An arginine on a helix of the target, a plasmid stabilization system protein from Candidatus Gottesmanbacteria, reaches in among the CDR loops of the starting antibody Fv. Every structure here is modelled, and every effect on binding is computed rather than measured.

Target: MFRIVLRNNAKKFLQKLSRDQYLRFSTALHKLSVDPTGGDVKKLRGDLPGAYRLRVGKWRVLFIRKDDERCIDIITIEKRGDIY

Starting Fv: VH: QVQLVQSGAEVKKPGASVKVSCKASGYTFIEYEYSWVRQAPGQGIEWMGWITDLLSRSNYAQKVQGRVTMTTDRSTSTAYMDLRSLRSDDTAVYYCARSRVVPDPSSDDDSGLDVWGQGTTVTVSS VL: DVVMTQSPLSLPVTLGQPASISCRSSQSLVNSYGIIQLNWFQQRPGQSPRRLIYKVSNRSSGVPDRFSGSGSGTDFTLKISRVEAEDVGFYYCMQSVNHPFTFGGGTKVEIK

Backbone model:
């Protein structure tokens, strides 16, 4: 099982949620910790190696998968339109 | 059997600290978050804070902010509440209670605080 | 924080008679899925709180059917159809729409 680590922007995003939206993300992140290829996951193109995105409704979760450390490093959570 | 078992009663002097434990059994520890509340003699329920092990997150009530630290140890399925700089008005029964953070698809019960510990009496006296 | 206000603060009742406790929230308890997250707890003398009702009207496992909940948006009621001696104690409403979860001030039910 991968360990979840939240960077500050992701922590701030989660802190502002109503409980029902918080549960939506805790569920999605739990599934990611069990299987980091599960769910709506895609590898990101660009300069950042090991970067992926997980879609959760209108939001995307940007993360680095560190297989050697068995760690999922959550960079930020953003509204999907903001990235494209 | 699902249960939360808390550490025993404590008698403390003003200025001391207390650390209360809450050991979970009968279910998967990380699927729940843990709230801490207290109840002074003859008073209602006062929320102190909560901690989610899965996301390494805690949040504290303003009244105790700066004096409380909540932690978890998933290897022992135990939540902890450490309250420092104790005052006589911290005398209360302290409870832990769980709320699901990973929904069970076979249940409609995603409401909070479904299981409570037995309580831990903390007495602060000079 | 969501403020929860209960009434009455003390409710003396006669055995076998109905009892009714009111709870009012400072804001709507309807979540983004249209579900109302209002809960009721019982605390018997010397015991931990026990959840009776979740989502306004759903009885938790093992809760007798003499307990029923009702309400909408901001106004909620817990009813005990026929009070028994074991129903003595404190009753609290709680909202679980937002962290922190917040409780009403409590209602003491006692036998006349």
């Amino acid at each position: 099982m991968f360990r979840i680590v939240l960077r500050n922007n992701a922590k701030k995003f989660l802190q502002k949620l109503s409980r029902d939206q918080y549960l939506r993300f805790s569920t999605a992140l739990h599934k990611l910790s069990v299987d980091p290829t599960g769910g709506d996951v895609k590898k990101l193109r660009g300069d950042l190696p090991g970067a992926y995105r997980l879609r959760v409704g209108k939001w995307r979760v940007l993360f680095i998968r560190k297989d050697d450390e068995r760690c999922i490093d959550i960079i930020t959570i953003e509204k999907r339109g903001d990235i494209y | 059997q699902v249960q939360l078992v808390q550490s025993g009663a404590e008698v403390k002097k003003p200025g001391a600290s207390v650390k209360v434990s809450c050991k979970a059994s009968g279910y998967t520890f990380i699927e729940y978050e843990y709230s801490w509340v207290r109840q002074a003699p003859g008073q209602g329920i006062e929320w102190m804070g909560w901690i989610t092990d899965l996301l390494s997150r805690s949040n504290y009530a303003q009244k105790v902010q700066g004096r409380v630290t909540m932690t978890t140890d998933r290897s022992t399925s135990t939540a902890y509440m450490d309250l420092r700089s104790l005052r006589s008005d911290d005398t209360a029964v302290y409870y832990c209670a769980r709320s699901r953070v990973v929904p069970d698809p076979s249940s409609d019960d995603d409401s909070g605080l479904d299981v409570w510990g037995q309580g831990t009496t903390v007495t602060v006296s000079s | 924080d969501v403020v929860m206000t209960q009434s009455p603060l003390s409710l003396p009742v006669t055995l076998g008679q109905p009892a009714s406790i009111s709870c009012r929230s400072s804001q709507s308890l309807v979540n983004s899925y249209g579900i109302i997250q209002l809960n009721w707890f019982q605390q018997r003398p010397g015991q931990s709180p026990r959840r009776l009702i979740y989502k306004v009207s759903n009885r938790s496992s093992g809760v007798p059917d003499r307990f029923s909940g009702s309400g909408s948006g901001t106004d909620f009621t817990l009813k005990i159809s026929r009070v028994e001696a074991e129903d003595v104690g404190f009753y609290y409403c709680m909202q679980s729409v937002n962290h922190p979860f917040t409780f009403g001030g409590g209602t003491k039910v006692e036998i006349k």

Numbering is sequential along each chain. Binder residues are labelled VH or VL, and residues without a chain label belong to the target. The arginine, R19, initially hydrogen-bonds to the backbone of CDR-H3 and CDR-L3. CDR-L1 meets the neighbouring D20 and Q21, while CDR-H2 and CDR-H3 cover the helical surface from Y22 to H30. The starting Fv serves as the current lead until a candidate outperforms it.

VL S32R is predicted to weaken binding sharply. The CDR-L1 serine hydrogen-bonds to D20 and Q21, whereas the arginine candidate yields no reliable model of the complex. A positive charge might seem suited to D20, but so long a side chain may not fit where serine makes short-range bonds.

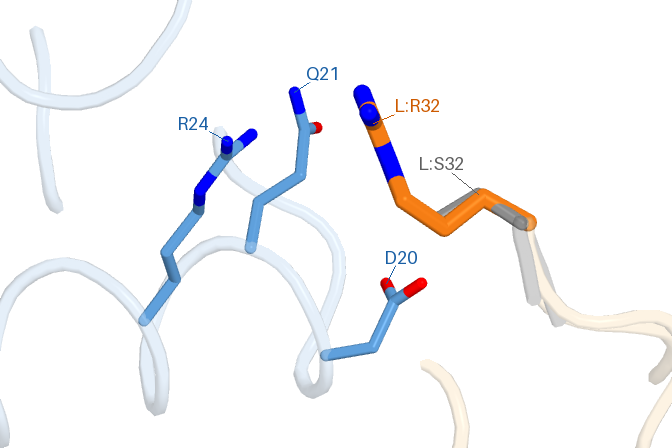
VL S32R beside target D20, Q21 and R24, with the old side chain in gray, the new one in orange and target residues in blue. Dashes in these pictures mark polar contacts in a single prediction; the text follows the consensus of the predictions, so the two can differ.

Introduced into the starting Fv, VH R57Q is a predicted improvement for binding. The CDR-H2 arginine rests against L6 and Q15. Glutamine keeps the L6 contact and hydrogen-bonds to Y22 and the K11 backbone, while VH N59 picks up Q15 and VL H99 leaves Y22. The shorter, neutral amide probably finds polar partners here more easily than arginine does. This candidate becomes the current lead.

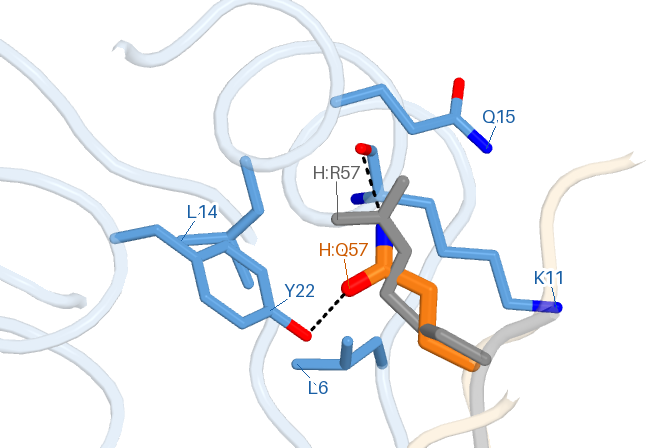
VH R57Q with target L6, K11, L14, Q15 and Y22.

The binder with VH L54P is expected to bind far less avidly than the current lead. The CDR-H2 leucine lies against H30, but proline only grazes I4. Although VH I30 gains contact with H30, VH Q57 loses L6 and its bond to Y22, and VH S56 loses a bond to the I4 backbone. These losses along the loop suggest that proline's constrained backbone distorts CDR-H2.

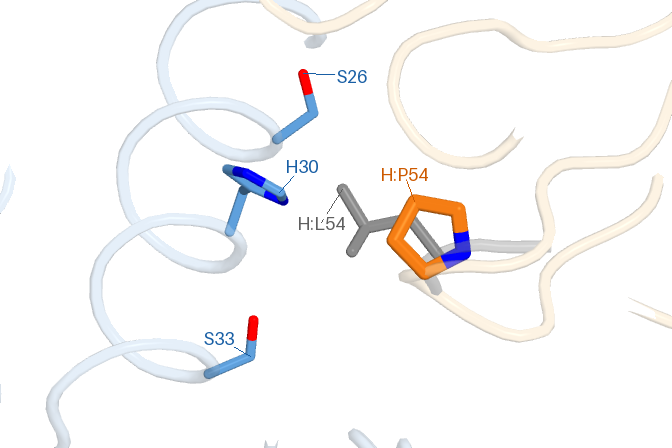
VH L54P with target S26, H30 and S33.

In the modelling, VH V101L appears to boost binding. This CDR-H3 position keeps its backbone hydrogen bond to S26, while the side chain shifts from L23 to Y22 and S26. VH Q57 gains contact with L14 and Y22, and VL H99 with R19, although the links from VH T52 to Y22, VH S56 to I4 and VH N59 to Q15 lapse. Leucine's extra reach plausibly fills the space beside the tyrosine ring. The substitution joins VH R57Q in the current lead.

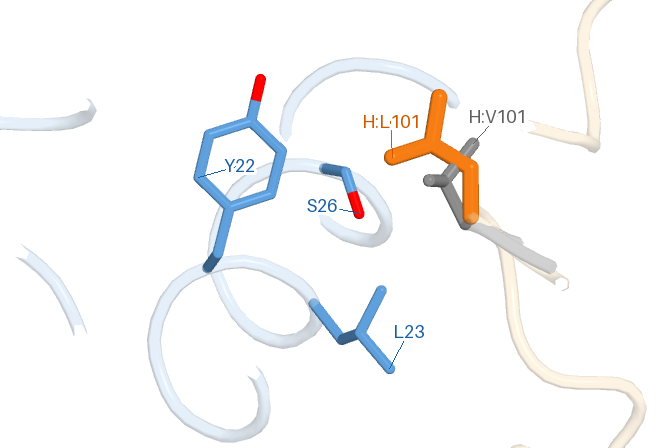
VH V101L with target Y22, L23 and S26.

VL Y33S has no appreciable effect on predicted binding. The CDR-L1 tyrosine leans on D20, which serine scarcely reaches. An aromatic ring against a carboxylate apparently contributes little, and the current lead is unchanged.

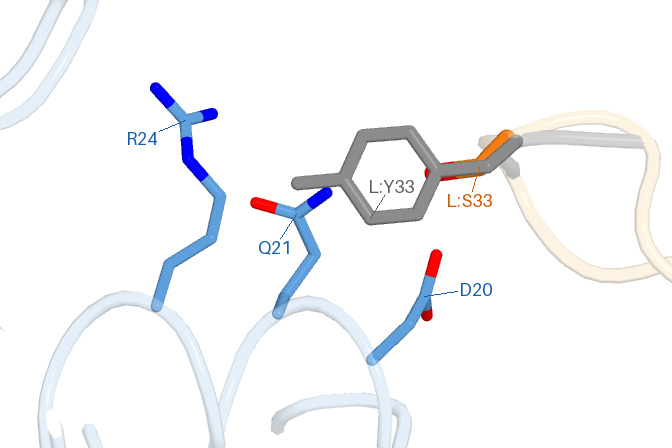
VL Y33S with target D20, Q21 and R24.

VL N98Q is a neutral change for computed binding. The CDR-L3 asparagine brushes S18 and R19, and glutamine brushes only R19. Lengthening the amide creates no firm interaction, so the result is unsurprising, and asparagine stays.

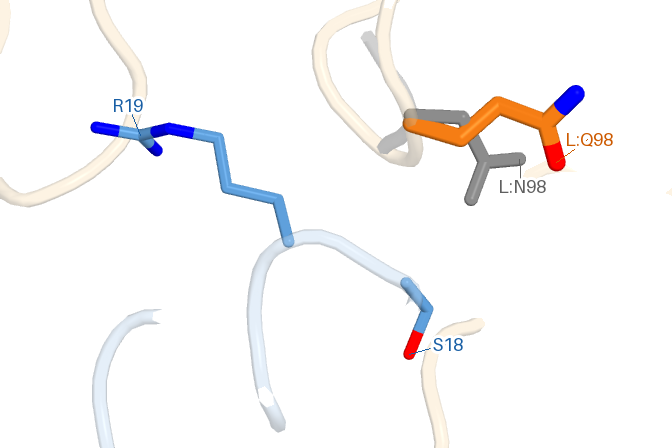
VL N98Q with target S18 and R19.

The candidate carrying VH E33Q/S56R/D110S and VL Y33F is predicted to bind much less avidly than the current lead. It cannot be placed on the target with confidence. In the current lead, VH E33 lies near R19, the VH D110 backbone bonds to R19, VH S56 skims I4 and VL Y33 contacts D20. Removing two acids and adding an arginine may make the binder less hospitable to R19, but no single substitution can be blamed.

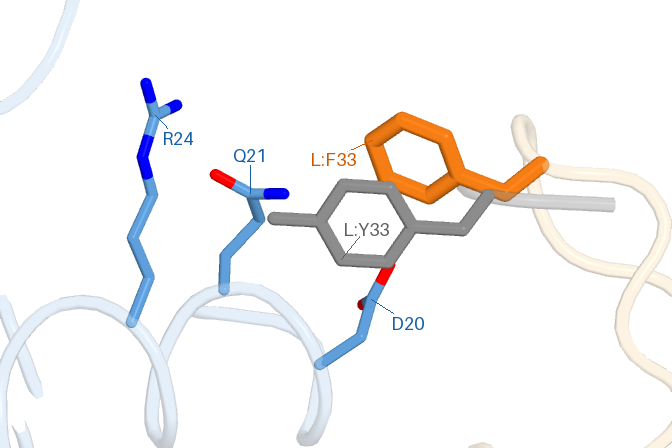
VL Y33F, with the variant laid onto the earlier design's pose, beside target D20, Q21 and R24.

By computation, VL S32N appears to be neutral. Asparagine preserves serine's hydrogen bonding to D20, sits snugly against that residue and exchanges Q21 for S18, while VL Y33 takes up a bond to Q21. One compact polar side chain seems to stand in for another, and the current lead keeps serine.

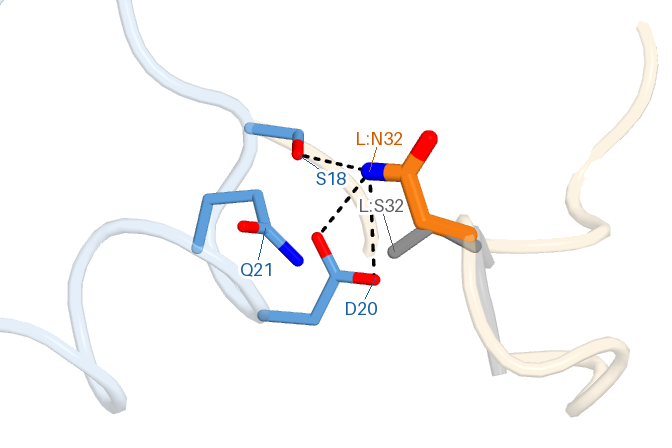
VL S32N with target S18, D20 and Q21.

VH S99Y weakens predicted binding. The CDR-H3 serine only just reaches R19, whereas tyrosine presses against it. However, the VH D110 backbone loses its bond to R19, and VH Q57 loses close contact with Y22. Aromatic rings often pair well with arginine, but this one may crowd an existing polar arrangement.

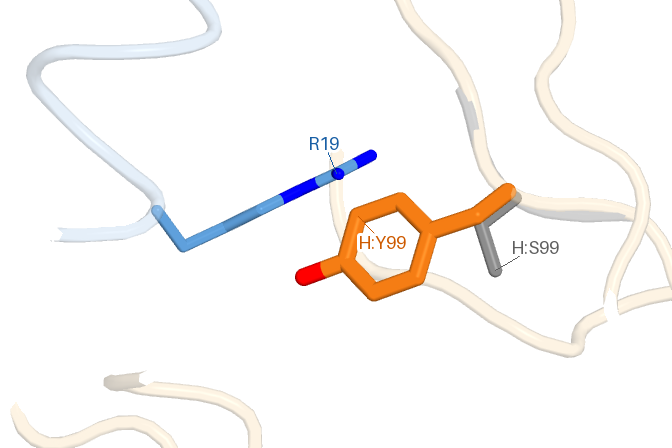
VH S99Y with target R19.

Introduced into the current lead, VH L55H is a predicted setback for binding. The CDR-H2 leucine nestles among Y22, S26 and L29. Histidine retains Y22 and L29, reaches I4 and L6, and hydrogen-bonds to S26, but VH L101 loses its own backbone bond to S26 and VH Q57 leaves L14. A polar ring probably suits this largely hydrophobic patch less well and may compete for S26.

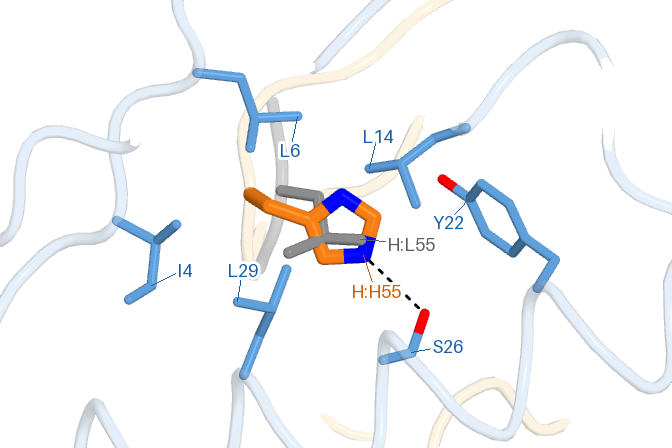
VH L55H with target I4, L6, L14, Y22, S26 and L29.

The binder with VL V97W is expected to bind far less avidly than the current lead. The CDR-L3 valine forms a backbone-to-backbone hydrogen bond with R19, while the tryptophan candidate gives no dependable pose. Such a bond requires a close approach, which a bulky indole could obstruct.

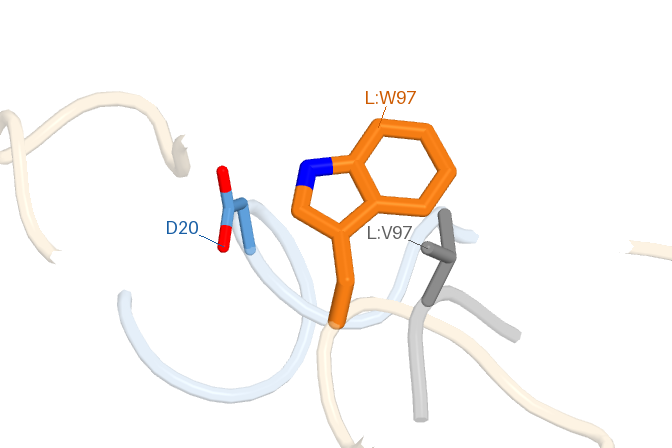
VL V97W with target D20.

In the modelling, VH L54W appears to compromise binding severely. Where leucine contacts H30, tryptophan spreads across I4, S26, L29 and H30. New contacts form from the VH S58 backbone to Q15 and from VL N98 to S18, but VH L55 loses S26 and L29, and VH I30 loses M1. The indole seems to take over surface that its neighbour already covers well. Together with the proline result, this suggests that the position needs moderate size and an unstrained backbone.

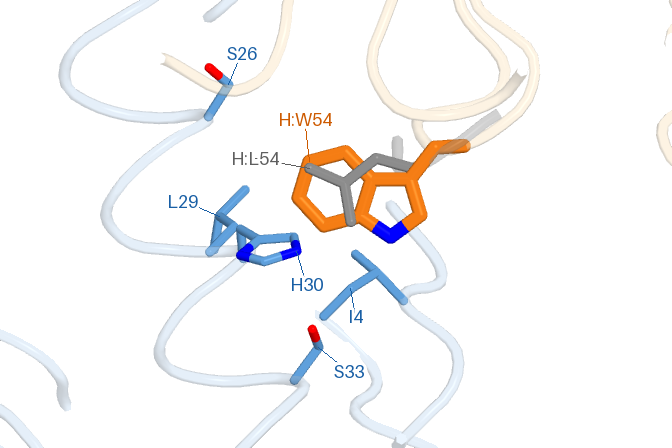
VH L54W with target I4, S26, L29, H30 and S33.

Combining VH N59T/S99E with VL S32D/V97I greatly weakens predicted binding. VH E99 forms a salt bridge with R19, yet that arginine loses its bonds to the backbones of VH D110 and VL residue 97. VH T59 gives up a marginal contact with Q15. VL D32 keeps a backbone bond to D20 but loses the bond to Q21 and brings like charges together. The individual effects cannot be separated, although the VH D110 bond has now disappeared with both larger residues at VH 99.

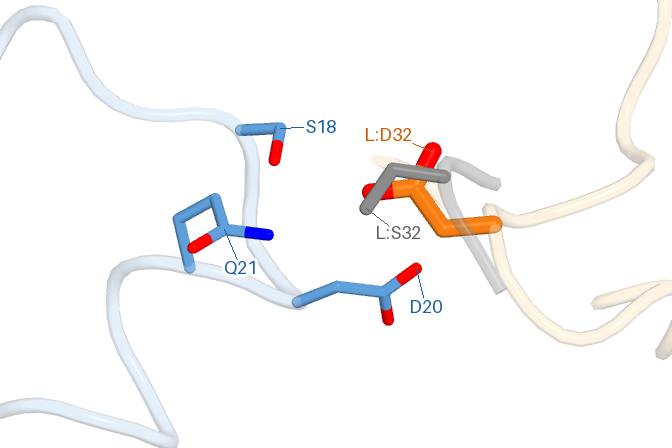
VL S32D with target S18, D20 and Q21.

VH R100K is a neutral change for computed binding. This CDR-H3 position bonds to R19 through its backbone, which lysine does equally well, consistent with a minor role for the side chain. A new hydrogen bond from VH N59 to Q15 brings no evident benefit, and the current lead stands.

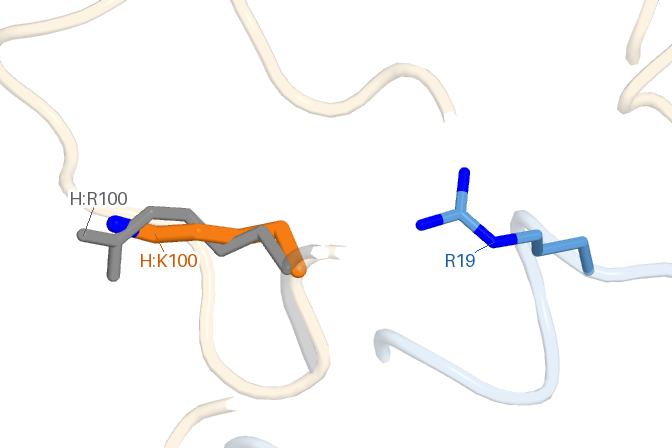
VH R100K with target R19.

The candidate with VH E33Q/L101Y/P103L and VL Y33R is predicted to bind much less avidly than the current lead. No trustworthy complex emerges. The substitutions alter the acid near R19, the leucine against Y22 and S26, the proline against L23 and the tyrosine against D20. Crowding in CDR-H3 and the more positive charge are both plausible causes. VH E33Q is shared with the earlier combination that gave no reliable pose, but it is never tested alone.

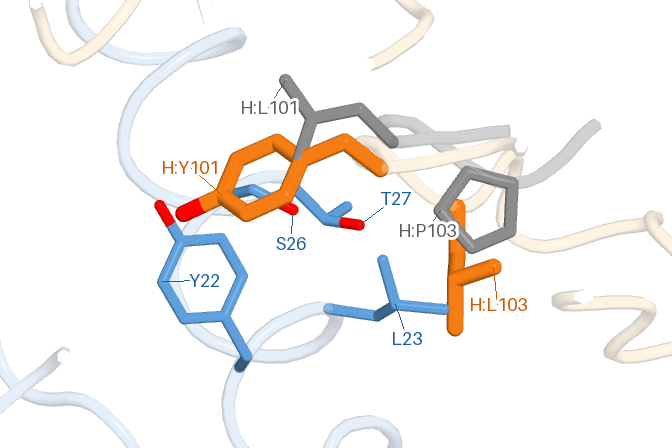
VH L101Y/P103L, with the variant laid onto the earlier design's pose, beside target Y22, L23, S26 and T27.

By computation, VH T52E/P105E/S111T with VL S32D appears to boost binding. In CDR-H2, VH E52 hydrogen-bonds to Y22, which threonine only skims. In CDR-H3, VH T111 turns a marginal contact into a backbone bond to R19, while VH 105 makes no consistent target contact before or after. VL D32 again sits close to the like-charged D20. Elsewhere, VH S99 bonds to R19, VL N31 bonds to D20 and VH L54 gains S26, whereas VH Q57 loses L14 and its bonds to K11 and Y22. The added bonds around R19 may outweigh these losses, but no substitution can be credited alone, and VL S32D also occurs in a much poorer candidate. The whole set is carried forward.

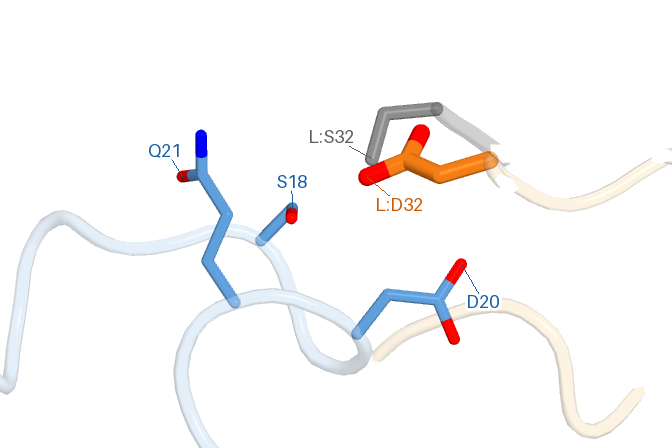
VL S32D with target S18, D20 and Q21.

The best design overall carries VH T52E/R57Q/V101L/P105E/S111T and VL S32D. It is predicted to bind far better than the starting Fv, with a confidently modelled interface.

Final Fv: VH: QVQLVQSGAEVKKPGASVKVSCKASGYTFIEYEYSWVRQAPGQGIEWMGWIEDLLSQSNYAQKVQGRVTMTTDRSTSTAYMDLRSLRSDDTAVYYCARSRLVPDESSDDDTGLDVWGQGTTVTVSS VL: DVVMTQSPLSLPVTLGQPASISCRSSQSLVNDYGIIQLNWFQQRPGQSPRRLIYKVSNRSSGVPDRFSGSGSGTDFTLKISRVEAEDVGFYYCMQSVNHPFTFGGGTKVEIK

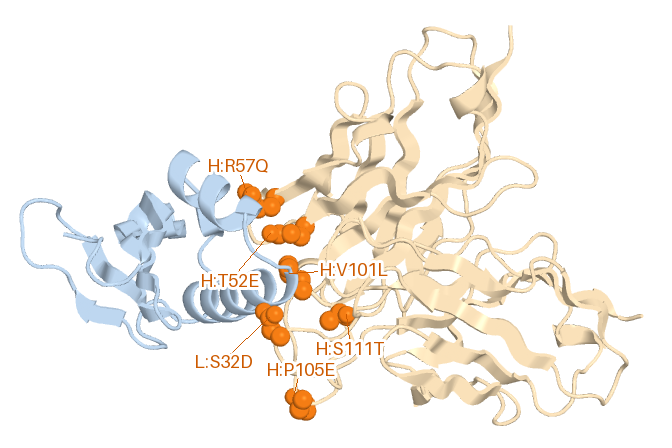
The whole final complex, with the target in pale blue, the binder in pale orange and side chains that differ from the start as orange spheres.

The predictions favor a binder that encloses R19 without crowding it. In the best design, VH E33 supplies a salt bridge, VH S99, VH T111, VL N98 and VL H99 supply hydrogen bonds, and VL F101 lies alongside. Y22 is best served by hydrophobic contact from VH W50, L55 and L101, together with the polar VH E52 and the neutral VH Q57. Leucines at VH 54, 55 and 101 suit the stretch from Y22 to H30. Near D20, VL 32 accepts compact polar residues, while VL 33 tolerates loss of its ring.

The predictions disfavor arginine at VL 32, proline at VH 54, and aromatic rings at VH 54, VH 55, VH 99 or VL 97. More tentatively, they caution against combinations that remove acids near R19 while adding positive charge. Extra contact by one side chain tends not to pay when it costs neighbouring residues their hydrogen bonds or hydrophobic fit.